Changing an antibody Fv against a Gemmataceae protein

The target was a putative restriction endonuclease domain-containing protein from Gemmataceae, possibly a single domain of it.

Target sequence: MSTTATPKLMTAEEFLALPEDGVERWLIRGELREKRDTDMTRRNKPHSITEARLATRLGAWLATQPEPRGEVVCGEAGFILRRDPNTTAGVDVAVITAAQADQATDTTMIEGPPILIAEVLSPHDTQEEVADRVNEYLACGTPVVWVVSTYFRTVTVHRSGAAPVALDARDTLTGDPELPGFSCPVADLFR

Starting Fv, with VH and VL each numbered sequentially: VH: EVQLVESGGGLVQPGGSLRLSCVASGLTGEPRPMSWVRQAPGKGLEWVSAIGRRGISTYYSDSVKGRFTISRDSSMNTLYLQMDSLRVEDTAVYFCARDSPLSRPRRRLRGLVLEYWGQGTLVTVSS VL: QSVVTQPPSVSAAPGQKVTISCSGGSFNIGVSDVSWYQQLPGTAPKLLIYDNSERPSGIPDRFSGSKSGTSATLDITGLQTGDEADYYCGTWDYRLSAYVFGGGTKLTVL

Backbone model:
Amino acid sequence: MSTTATPKLMTAEEFLALPEDGVERWLIRGELREKRDTDMTRRNKPHSITEARLATRLGAWLATQPEPRGEVVCGEAGFILRRDPNTTAGVDVAVITAAQADQATDTTMIEGPPILIAEVLSPHDTQEEVADRVNEYLACGTPVVWVVSTYFRTVTVHRSGAAPVALDARDTLTGDPELPGFSCPVADLFR
Amino acid sequence: EVQLVESGGGLVQPGGSLRLSCVASGLTGEPRPMSWVRQAPGKGLEWVSAIGRRGISTYYSDSVKGRFTISRDSSMNTLYLQMDSLRVEDTAVYFCARDSPLSRPRRRLRGLVLEYWGQGTLVTVSS
Amino acid sequence: QSVVTQPPSVSAAPGQKVTISCSGGSFNIGVSDVSWYQQLPGTAPKLLIYDNSERPSGIPDRFSGSKSGTSATLDITGLQTGDEADYYCGTWDYRLSAYVFGGGTKLTVL
Repeated sequence: MSTTATPKLMTAEEFLALPEDGVERWLIRGELREKRDTDMTRRNKPHSITEARLATRLGAWLATQPEPRGEVVCGEAGFILRRDPNTTAGVDVAVITAAQADQATDTTMIEGPPILIAEVLSPHDTQEEVADRVNEYLACGTPVVWVVSTYFRTVTVHRSGAAPVALDARDTLTGDPELPGFSCPVADLFR
Repeated sequence: EVQLVESGGGLVQPGGSLRLSCVASGLTGEPRPMSWVRQAPGKGLEWVSAIGRRGISTYYSDSVKGRFTISRDSSMNTLYLQMDSLRVEDTAVYFCARDSPLSRPRRRLRGLVLEYWGQGTLVTVSS
Repeated sequence: QSVVTQPPSVSAAPGQKVTISCSGGSFNIGVSDVSWYQQLPGTAPKLLIYDNSERPSGIPDRFSGSKSGTSATLDITGLQTGDEADYYCGTWDYRLSAYVFGGGTKLTVL
């Protein structure tokens, strides 16, 4: 079989104009990606519990921050992470700035990279897919990405230009410098 | 019923400053984004600036960036435009406008809909 | 030189139909909803059409809007002398992060 022709790069505007037909779609550096309904599964119980615990801890921390405050977003929150080339994402948990939360246009997508992305792994995530997402999030300007494994009960902290730092039940997850004063024992996410 | 009333217009020399206000009354529901729109004598409408419902995100046309500052008070019922380094070409009637909750099916790229308008306040920049 | 363009004027007799065009690009009309505004002489603008084709309460159905591609149109049927006004299209431009108006169209009822 011959390879497909060079992919046509899609703008964020063209992507957002696509019909809402139940197909999950996103852009990676302008290339359209799709996930069919037959490839989708419900999130499992550990994923849902862990995501909720993390969002709660971030929310409590955020409530202690000086105004204007940002927001915690979750549940496949939609982002336009970067334009030219365009990358979009739906993420499990993120922290956004007050300015991002206060966008004047009434859209479903949040403009720009969040301060933090936290991805809670599911059984269907491959290591390659997760690595590609993390690398793209960092390349788009998110300063820190947390990868949460419910299977291994770990949190791996990723920053551009640094080796990932793996944390387990004996460790404490901290947010400095990006989330000043955030602190959460890793064990608390998995009880 | 919603009313928007602008004030603070007047005569000012080039390089001067002026502060416009827009007081909203009759509002119900959540705060909405607000805009300033200007119209030079005999010319069309020009959007100047907008501010988010919480007063945090601000947007400016290129023609006014760095010279004008939009803000709103803590009640979110009063909109301001601080105009510095005024030029002759800033001469216009300045309207206050409020974004609409009228939009029916949510769209990904709705933008702004300027539903309510004040009657405007005249700014004249002349030596 | 407006990012969004309109004809400067149109005219027709009472009872006739006029069509006012609004031409833009892929970062404004192509992806954003279009509104239309009526400005009667000496008055503030008034919202006439929103979300490409929707009428606010009190706007008669002889005013209608549509959008196709990067262009929008306003149709006025049953033209009345009270319709003599300036008409503006407006939309959000995502490249500029700014609201943009067309240059305006003066409607004369002859």

All structures and binding effects here were computed, not measured, and may be mistaken.

Round one put valine in place of VH Pro33 in CDR-H1 and leucine in place of VH Ile56 in CDR-H2. The variant ranked lower than the starting design, which remained the incumbent. The proline had rested against the target's Ala104, and the isoleucine against its Pro68, Ala98, Ala99 and Asp102. No reliable binding pose emerged for the variant. Proline's rigidity or isoleucine's branching may have mattered, but the pair could not be separated.

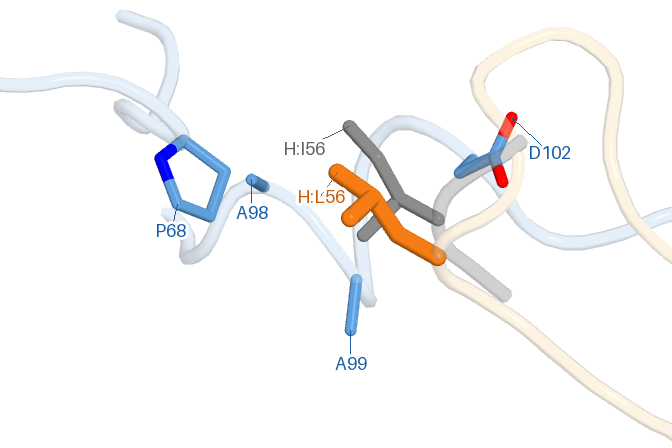
Leucine in place of VH Ile56 beside target Pro68, Ala98, Ala99 and Asp102, with the old side chain gray, the new one orange and target residues blue. These views use one predicted model apiece and draw its polar contacts as dashes; a bond that most other predictions lack is treated as absent in the text.

Round two tried serine in place of VH Gly52 and phenylalanine in place of VH Tyr59, both in CDR-H2. This was a poorer predicted binder, with no dependable placement on the target. The glycine had grazed the target's Asp102 and Ala104, while the tyrosine had packed against Ala104 and hydrogen-bonded to its backbone. Crowding by serine or loss of the tyrosine hydroxyl could each have been responsible.

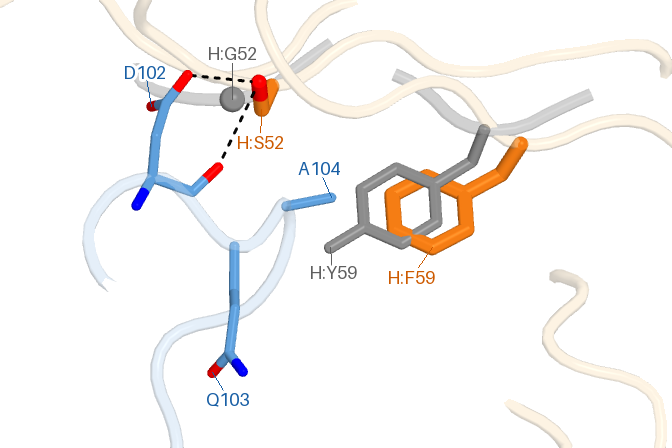
Serine in place of VH Gly52 and phenylalanine in place of VH Tyr59, near target Asp102, Gln103 and Ala104.

Tryptophan in place of VH Leu112 in CDR-H3 came with alanine in place of VL Val31 in CDR-L1 in round three. Together they ranked below the incumbent. The leucine had touched the target's Ala104 and the valine its Glu13. With one side chain enlarged and the other trimmed, the complex could not be modelled with confidence, leaving the cause open.

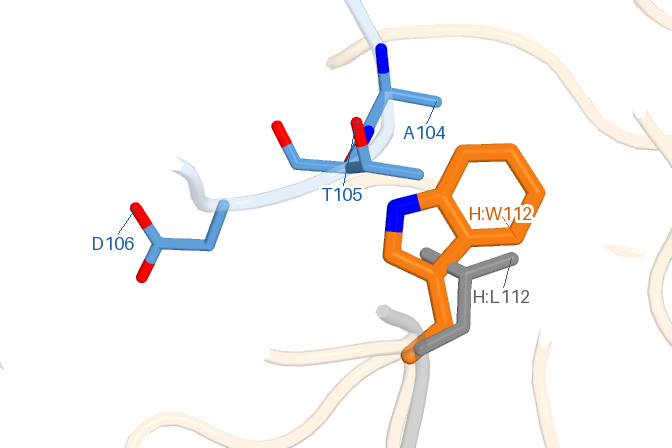
Tryptophan in place of VH Leu112, overlaid near target Ala104, Thr105 and Asp106.

Round four made a single change in CDR-H2, asparagine in place of VH Ser57, and the design ranked lower. The serine had hydrogen-bonded to the backbone of the target's Ala99 and lain against Asp102, which it also bound through its own backbone. Asparagine gave no trustworthy pose. Although polar like serine, it is larger, and it probably fitted badly so close to the target's helix.

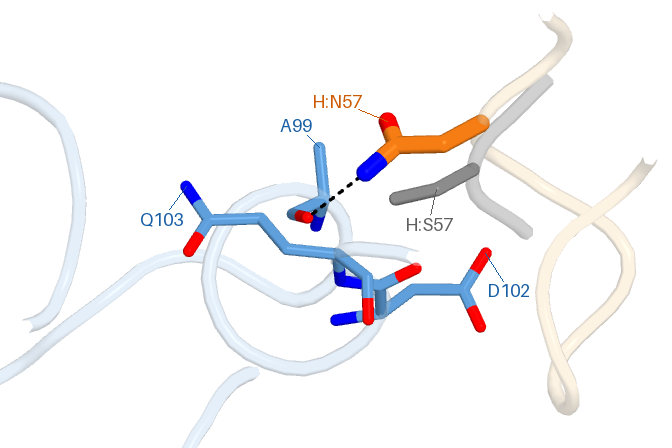
Asparagine in place of VH Ser57, beside target Ala99, Asp102 and Gln103.

In round five, leucine in place of VH Arg54 and arginine in place of VH Gly55, neighbours in CDR-H2, made a poorer predicted binder. The original arginine had formed a salt bridge with the target's Glu71, and both positions had made backbone hydrogen bonds to its Asp102. The variant's position was uncertain. Glycine permits backbone angles that other residues resist, so a distorted loop was as plausible a cause as the missing salt bridge.

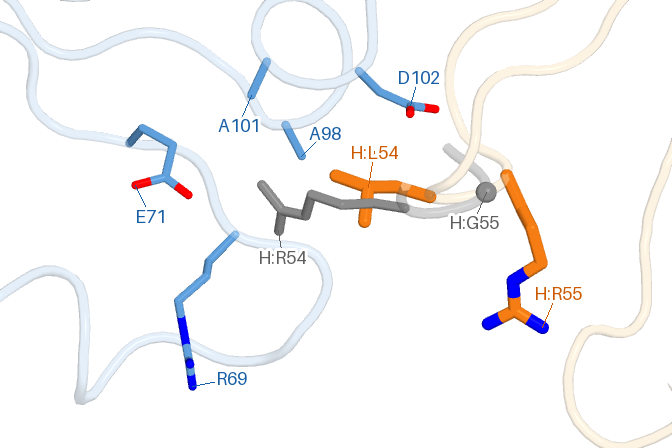
Leucine in place of VH Arg54 and arginine in place of VH Gly55, near target Glu71, Ala101 and Asp102.

Round six combined threonine in place of VH Ile56 with lysine in place of VH Leu112. The incumbent again ranked above the variant, which had no convincing pose. Both original side chains had met largely nonpolar surface, the isoleucine around the target's Pro68, Ala98 and Ala99, and the leucine at its Ala104. A hydroxyl or a charge would plausibly suit such surface less well, though neither change was tested alone.

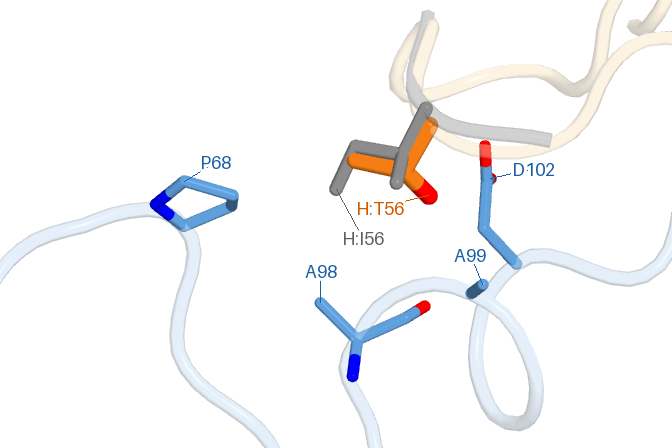
Threonine in place of VH Ile56, overlaid near target Pro68, Ala98, Ala99 and Asp102.

Round seven took alanine in place of VL Val31 by itself. It ranked higher and became the incumbent. Where valine had pressed against the target's Glu13, alanine only brushed Glu13 and Arg83. The gains lay elsewhere: VL Lys67, in the framework, formed a salt bridge with Glu13, VL Phe27 met the target's Asp84, and VH Gly111 made a backbone-to-backbone hydrogen bond with its Asp106. The smaller side chain seemed to let the Fv settle differently. The result also pointed to tryptophan as the problem in round three.

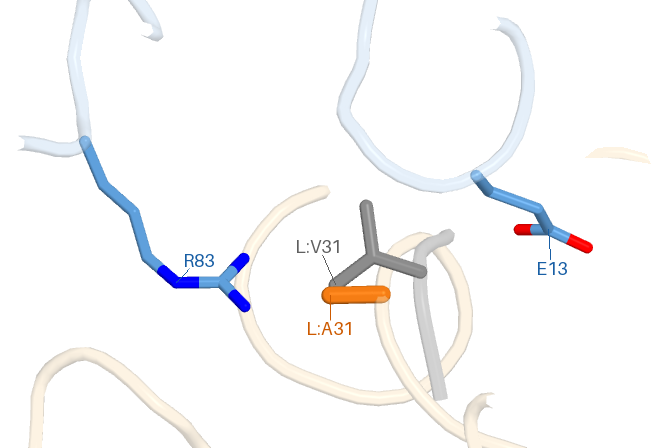
Alanine in place of VL Val31, overlaid near target Glu13 and Arg83.

Round eight introduced alanine in place of VH Ser57 and asparagine in place of VH Arg110 in CDR-H3. This better predicted binder took over as incumbent. The alanine kept the contacts with the target's Asp102 and added packing against Ala99, to which serine had by then lost its hydrogen bond. The asparagine stayed against the target's Asp106 but gave up arginine's salt bridge, and VL Phe27 gained contact with the target's Arg83. Neither change could claim the credit, although with round four the result suggested that VH position 57 needed smallness more than polarity.

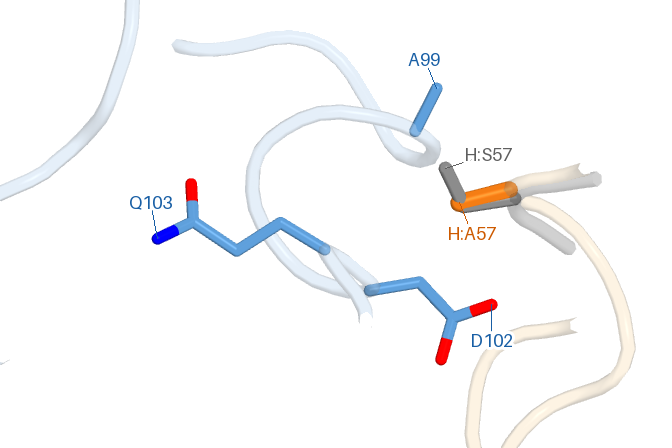
Alanine in place of VH Ser57, beside target Ala99, Asp102 and Gln103.

With phenylalanine in place of VH Leu109 in CDR-H3, round nine ranked about level with the incumbent, which stayed. The ring lay against the target's Glu13 and Leu16, just as leucine had. This helical patch apparently accepted either hydrophobic side chain without rewarding extra bulk.

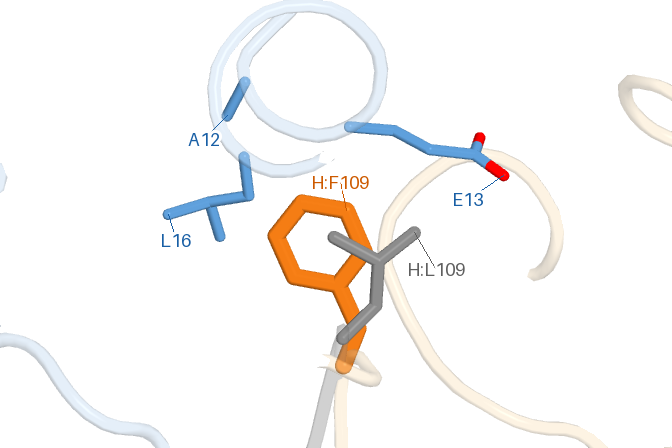
Phenylalanine in place of VH Leu109, beside target Ala12, Glu13 and Leu16.

Round ten placed arginine in place of VL Gly30 in CDR-L1. The ranking hardly moved, and the change was dropped. Glycine had only skimmed the target's Glu13, whereas arginine hydrogen-bonded to the backbone of its Leu9, packed against Thr11 and formed a salt bridge with Glu14. The cost of immobilizing a long side chain and stripping away its water may have offset those contacts.

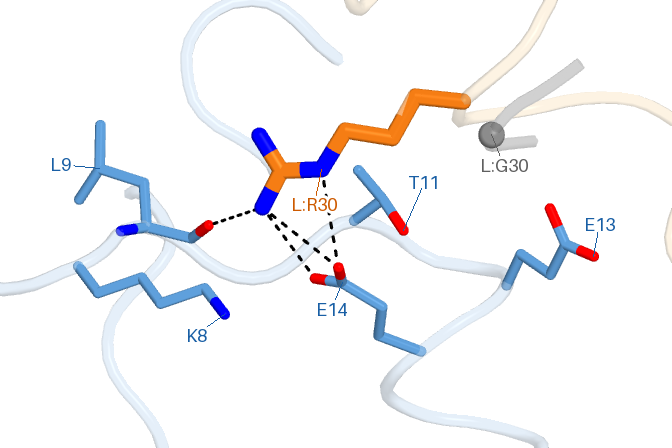
Arginine in place of VL Gly30, near target Leu9, Thr11, Glu13 and Glu14.

Round eleven paired alanine in place of VH Asp99 in CDR-H3 with asparagine in place of VL Ser53 in CDR-L2. The result ranked higher, and both changes were carried forward. Neither position touched the target consistently before or after, so contacts did not explain the gain. An indirect effect on loop shape or charge was possible.

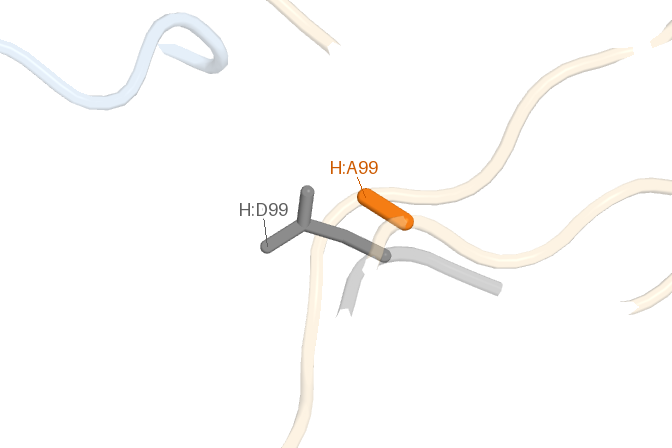
Alanine in place of VH Asp99, with no target residue close enough to be drawn.

In round twelve, histidine in place of VH Arg107 and serine in place of VH Asn110, both in CDR-H3, left predicted binding much the same. Neither arginine nor histidine held a stable contact. Asparagine had packed against the target's Asp106, while the shorter serine just reached Asp106 and Thr107, suggesting that close packing here was dispensable. The incumbent was retained.

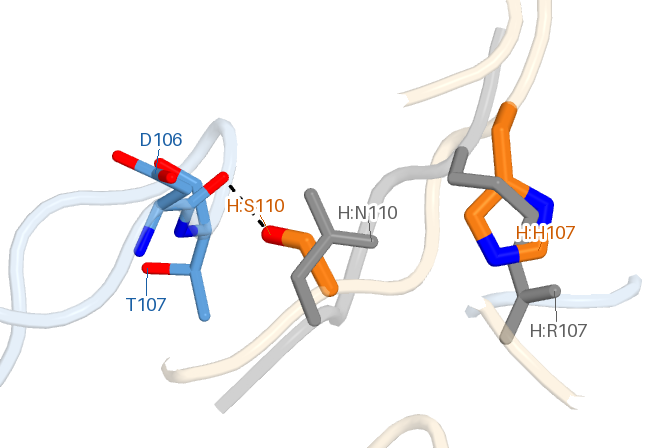
Histidine in place of VH Arg107 and serine in place of VH Asn110, near target Asp106 and Thr107.

Round thirteen tested isoleucine in place of VH Arg53 and histidine in place of VH Gly55 in CDR-H2. The variant ranked far lower and could not be docked reliably. Both original residues had bound the target's Asp102 through their backbones. Such bonds depend on loop shape, which a branched side chain or the loss of glycine could have disturbed.

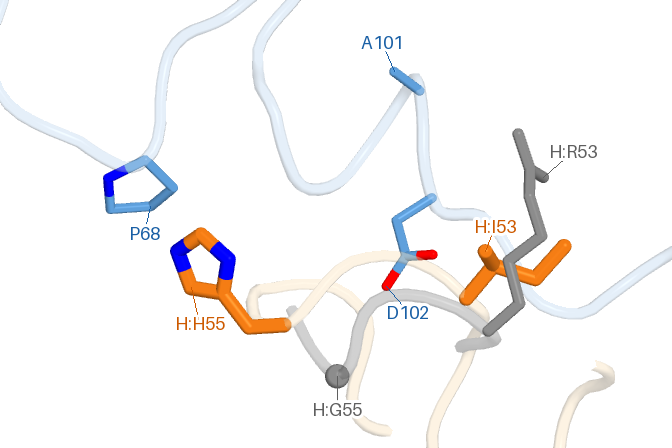
Isoleucine in place of VH Arg53 and histidine in place of VH Gly55, overlaid near target Pro68, Ala101 and Asp102.

Valine in place of VH Tyr59 and threonine in place of VH Arg107 made round fourteen a much poorer predicted binder, with no credible pose. The tyrosine had packed against and hydrogen-bonded to the target's Ala104, and valine offered neither its reach nor its hydroxyl. Since the arginine had no lasting contact and had been replaced without evident cost in round twelve, losing tyrosine was the likelier cause.

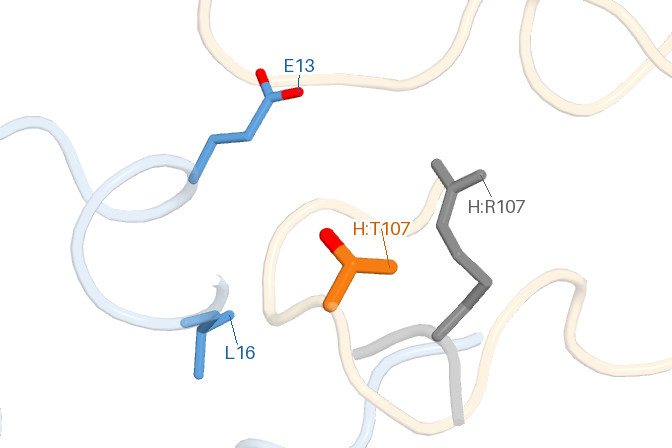
Threonine in place of VH Arg107, overlaid near target Glu13 and Leu16.

Round fifteen revisited leucine in place of VH Arg54, now with lysine in place of VL Ser97 in CDR-L3. It ranked about even with the incumbent and was not adopted. The leucine lost the salt bridge to the target's Glu71 but kept the packing and backbone bond to Asp102. VL position 97 made no regular contact in either form. The salt bridge thus looked expendable, casting suspicion on the glycine replacement in round five, although the incumbent had changed since then.

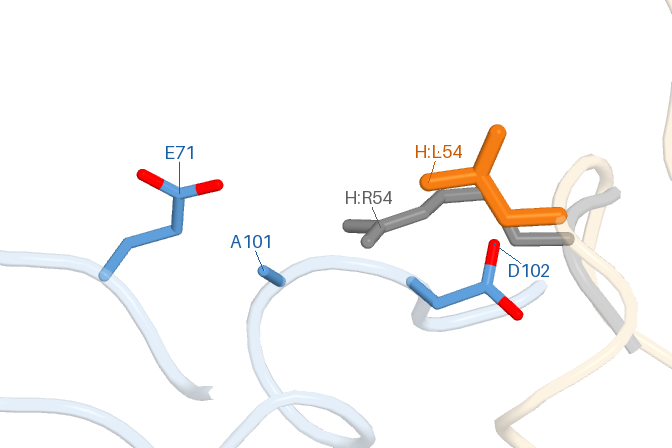
Leucine in place of VH Arg54, near target Glu71, Ala101 and Asp102.

Round sixteen tried tyrosine in place of VH Leu102 in CDR-H3, with no appreciable shift in rank, so the incumbent stood. Neither side chain engaged the target steadily. Further along the loop, VH Leu109 lost contact with the target's Glu13 and VH Asn110 with its Asp106, apparently at little cost.

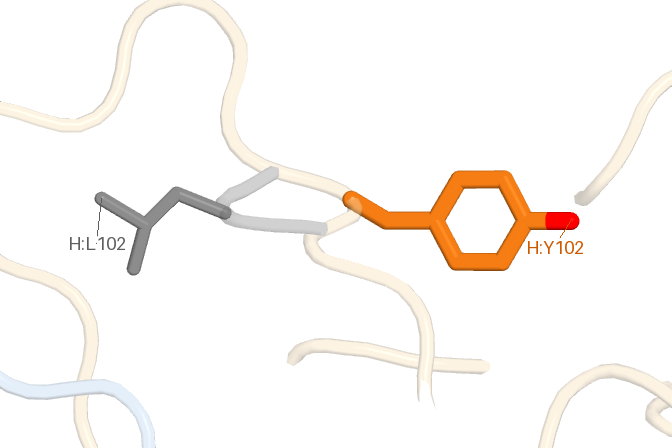
Tyrosine in place of VH Leu102 in an overlay, with no target residue close enough to be drawn.

The best design overall was the incumbent from round eleven, carrying Ala57, Ala99 and Asn110 in VH and Ala31 and Asn53 in VL. It was a far better predicted binder than the starting Fv, though its interface was modelled with only moderate confidence.

Final sequence: VH: EVQLVESGGGLVQPGGSLRLSCVASGLTGEPRPMSWVRQAPGKGLEWVSAIGRRGIATYYSDSVKGRFTISRDSSMNTLYLQMDSLRVEDTAVYFCARASPLSRPRRRLNGLVLEYWGQGTLVTVSS VL: QSVVTQPPSVSAAPGQKVTISCSGGSFNIGASDVSWYQQLPGTAPKLLIYDNNERPSGIPDRFSGSKSGTSATLDITGLQTGDEADYYCGTWDYRLSAYVFGGGTKLTVL

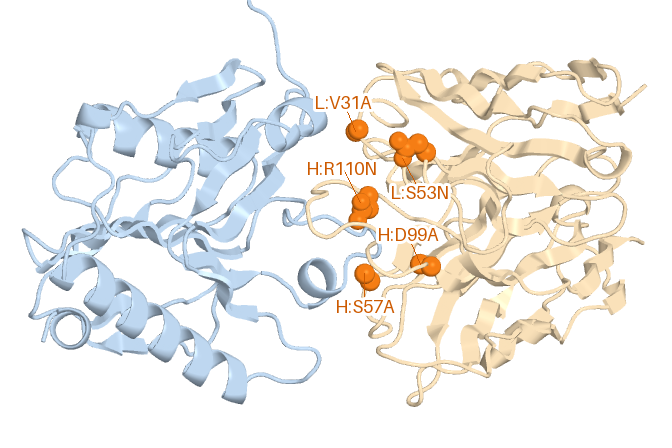
The whole final complex, with the target pale blue, the binder pale orange and side chains that differ from the start as orange spheres.

Above all, the predictions favored a CDR-H2 whose backbone, from VH Arg53 to Ala57, could hydrogen-bond to the target's Asp102. That went with glycine at VH positions 52 and 55, isoleucine at 56 against the target's Pro68, Ala98 and Ala99, and a small residue at 57. At the target's Ala104, they favored keeping VH Tyr59, Pro33 and Leu112. Most of these preferences were inferred from paired changes.

Elsewhere, they favored a small side chain at VL position 31 and accepted leucine or phenylalanine at VH position 109 against the target's Leu16. In the final model, VL Phe27, Trp92 and Tyr94 covered the target's loops around Arg83, Asp84 and Thr105, while VH Arg32, VL Lys67 and VL Arg95 paired with its Asp106, Glu13 and Asp84, respectively. Yet adding a salt bridge at VL position 30, or losing one at VH position 54, made little predicted difference. What the predictions advised against was extra bulk at VH positions 57 and 112, and probably the loss of the CDR-H2 glycines or VH Tyr59.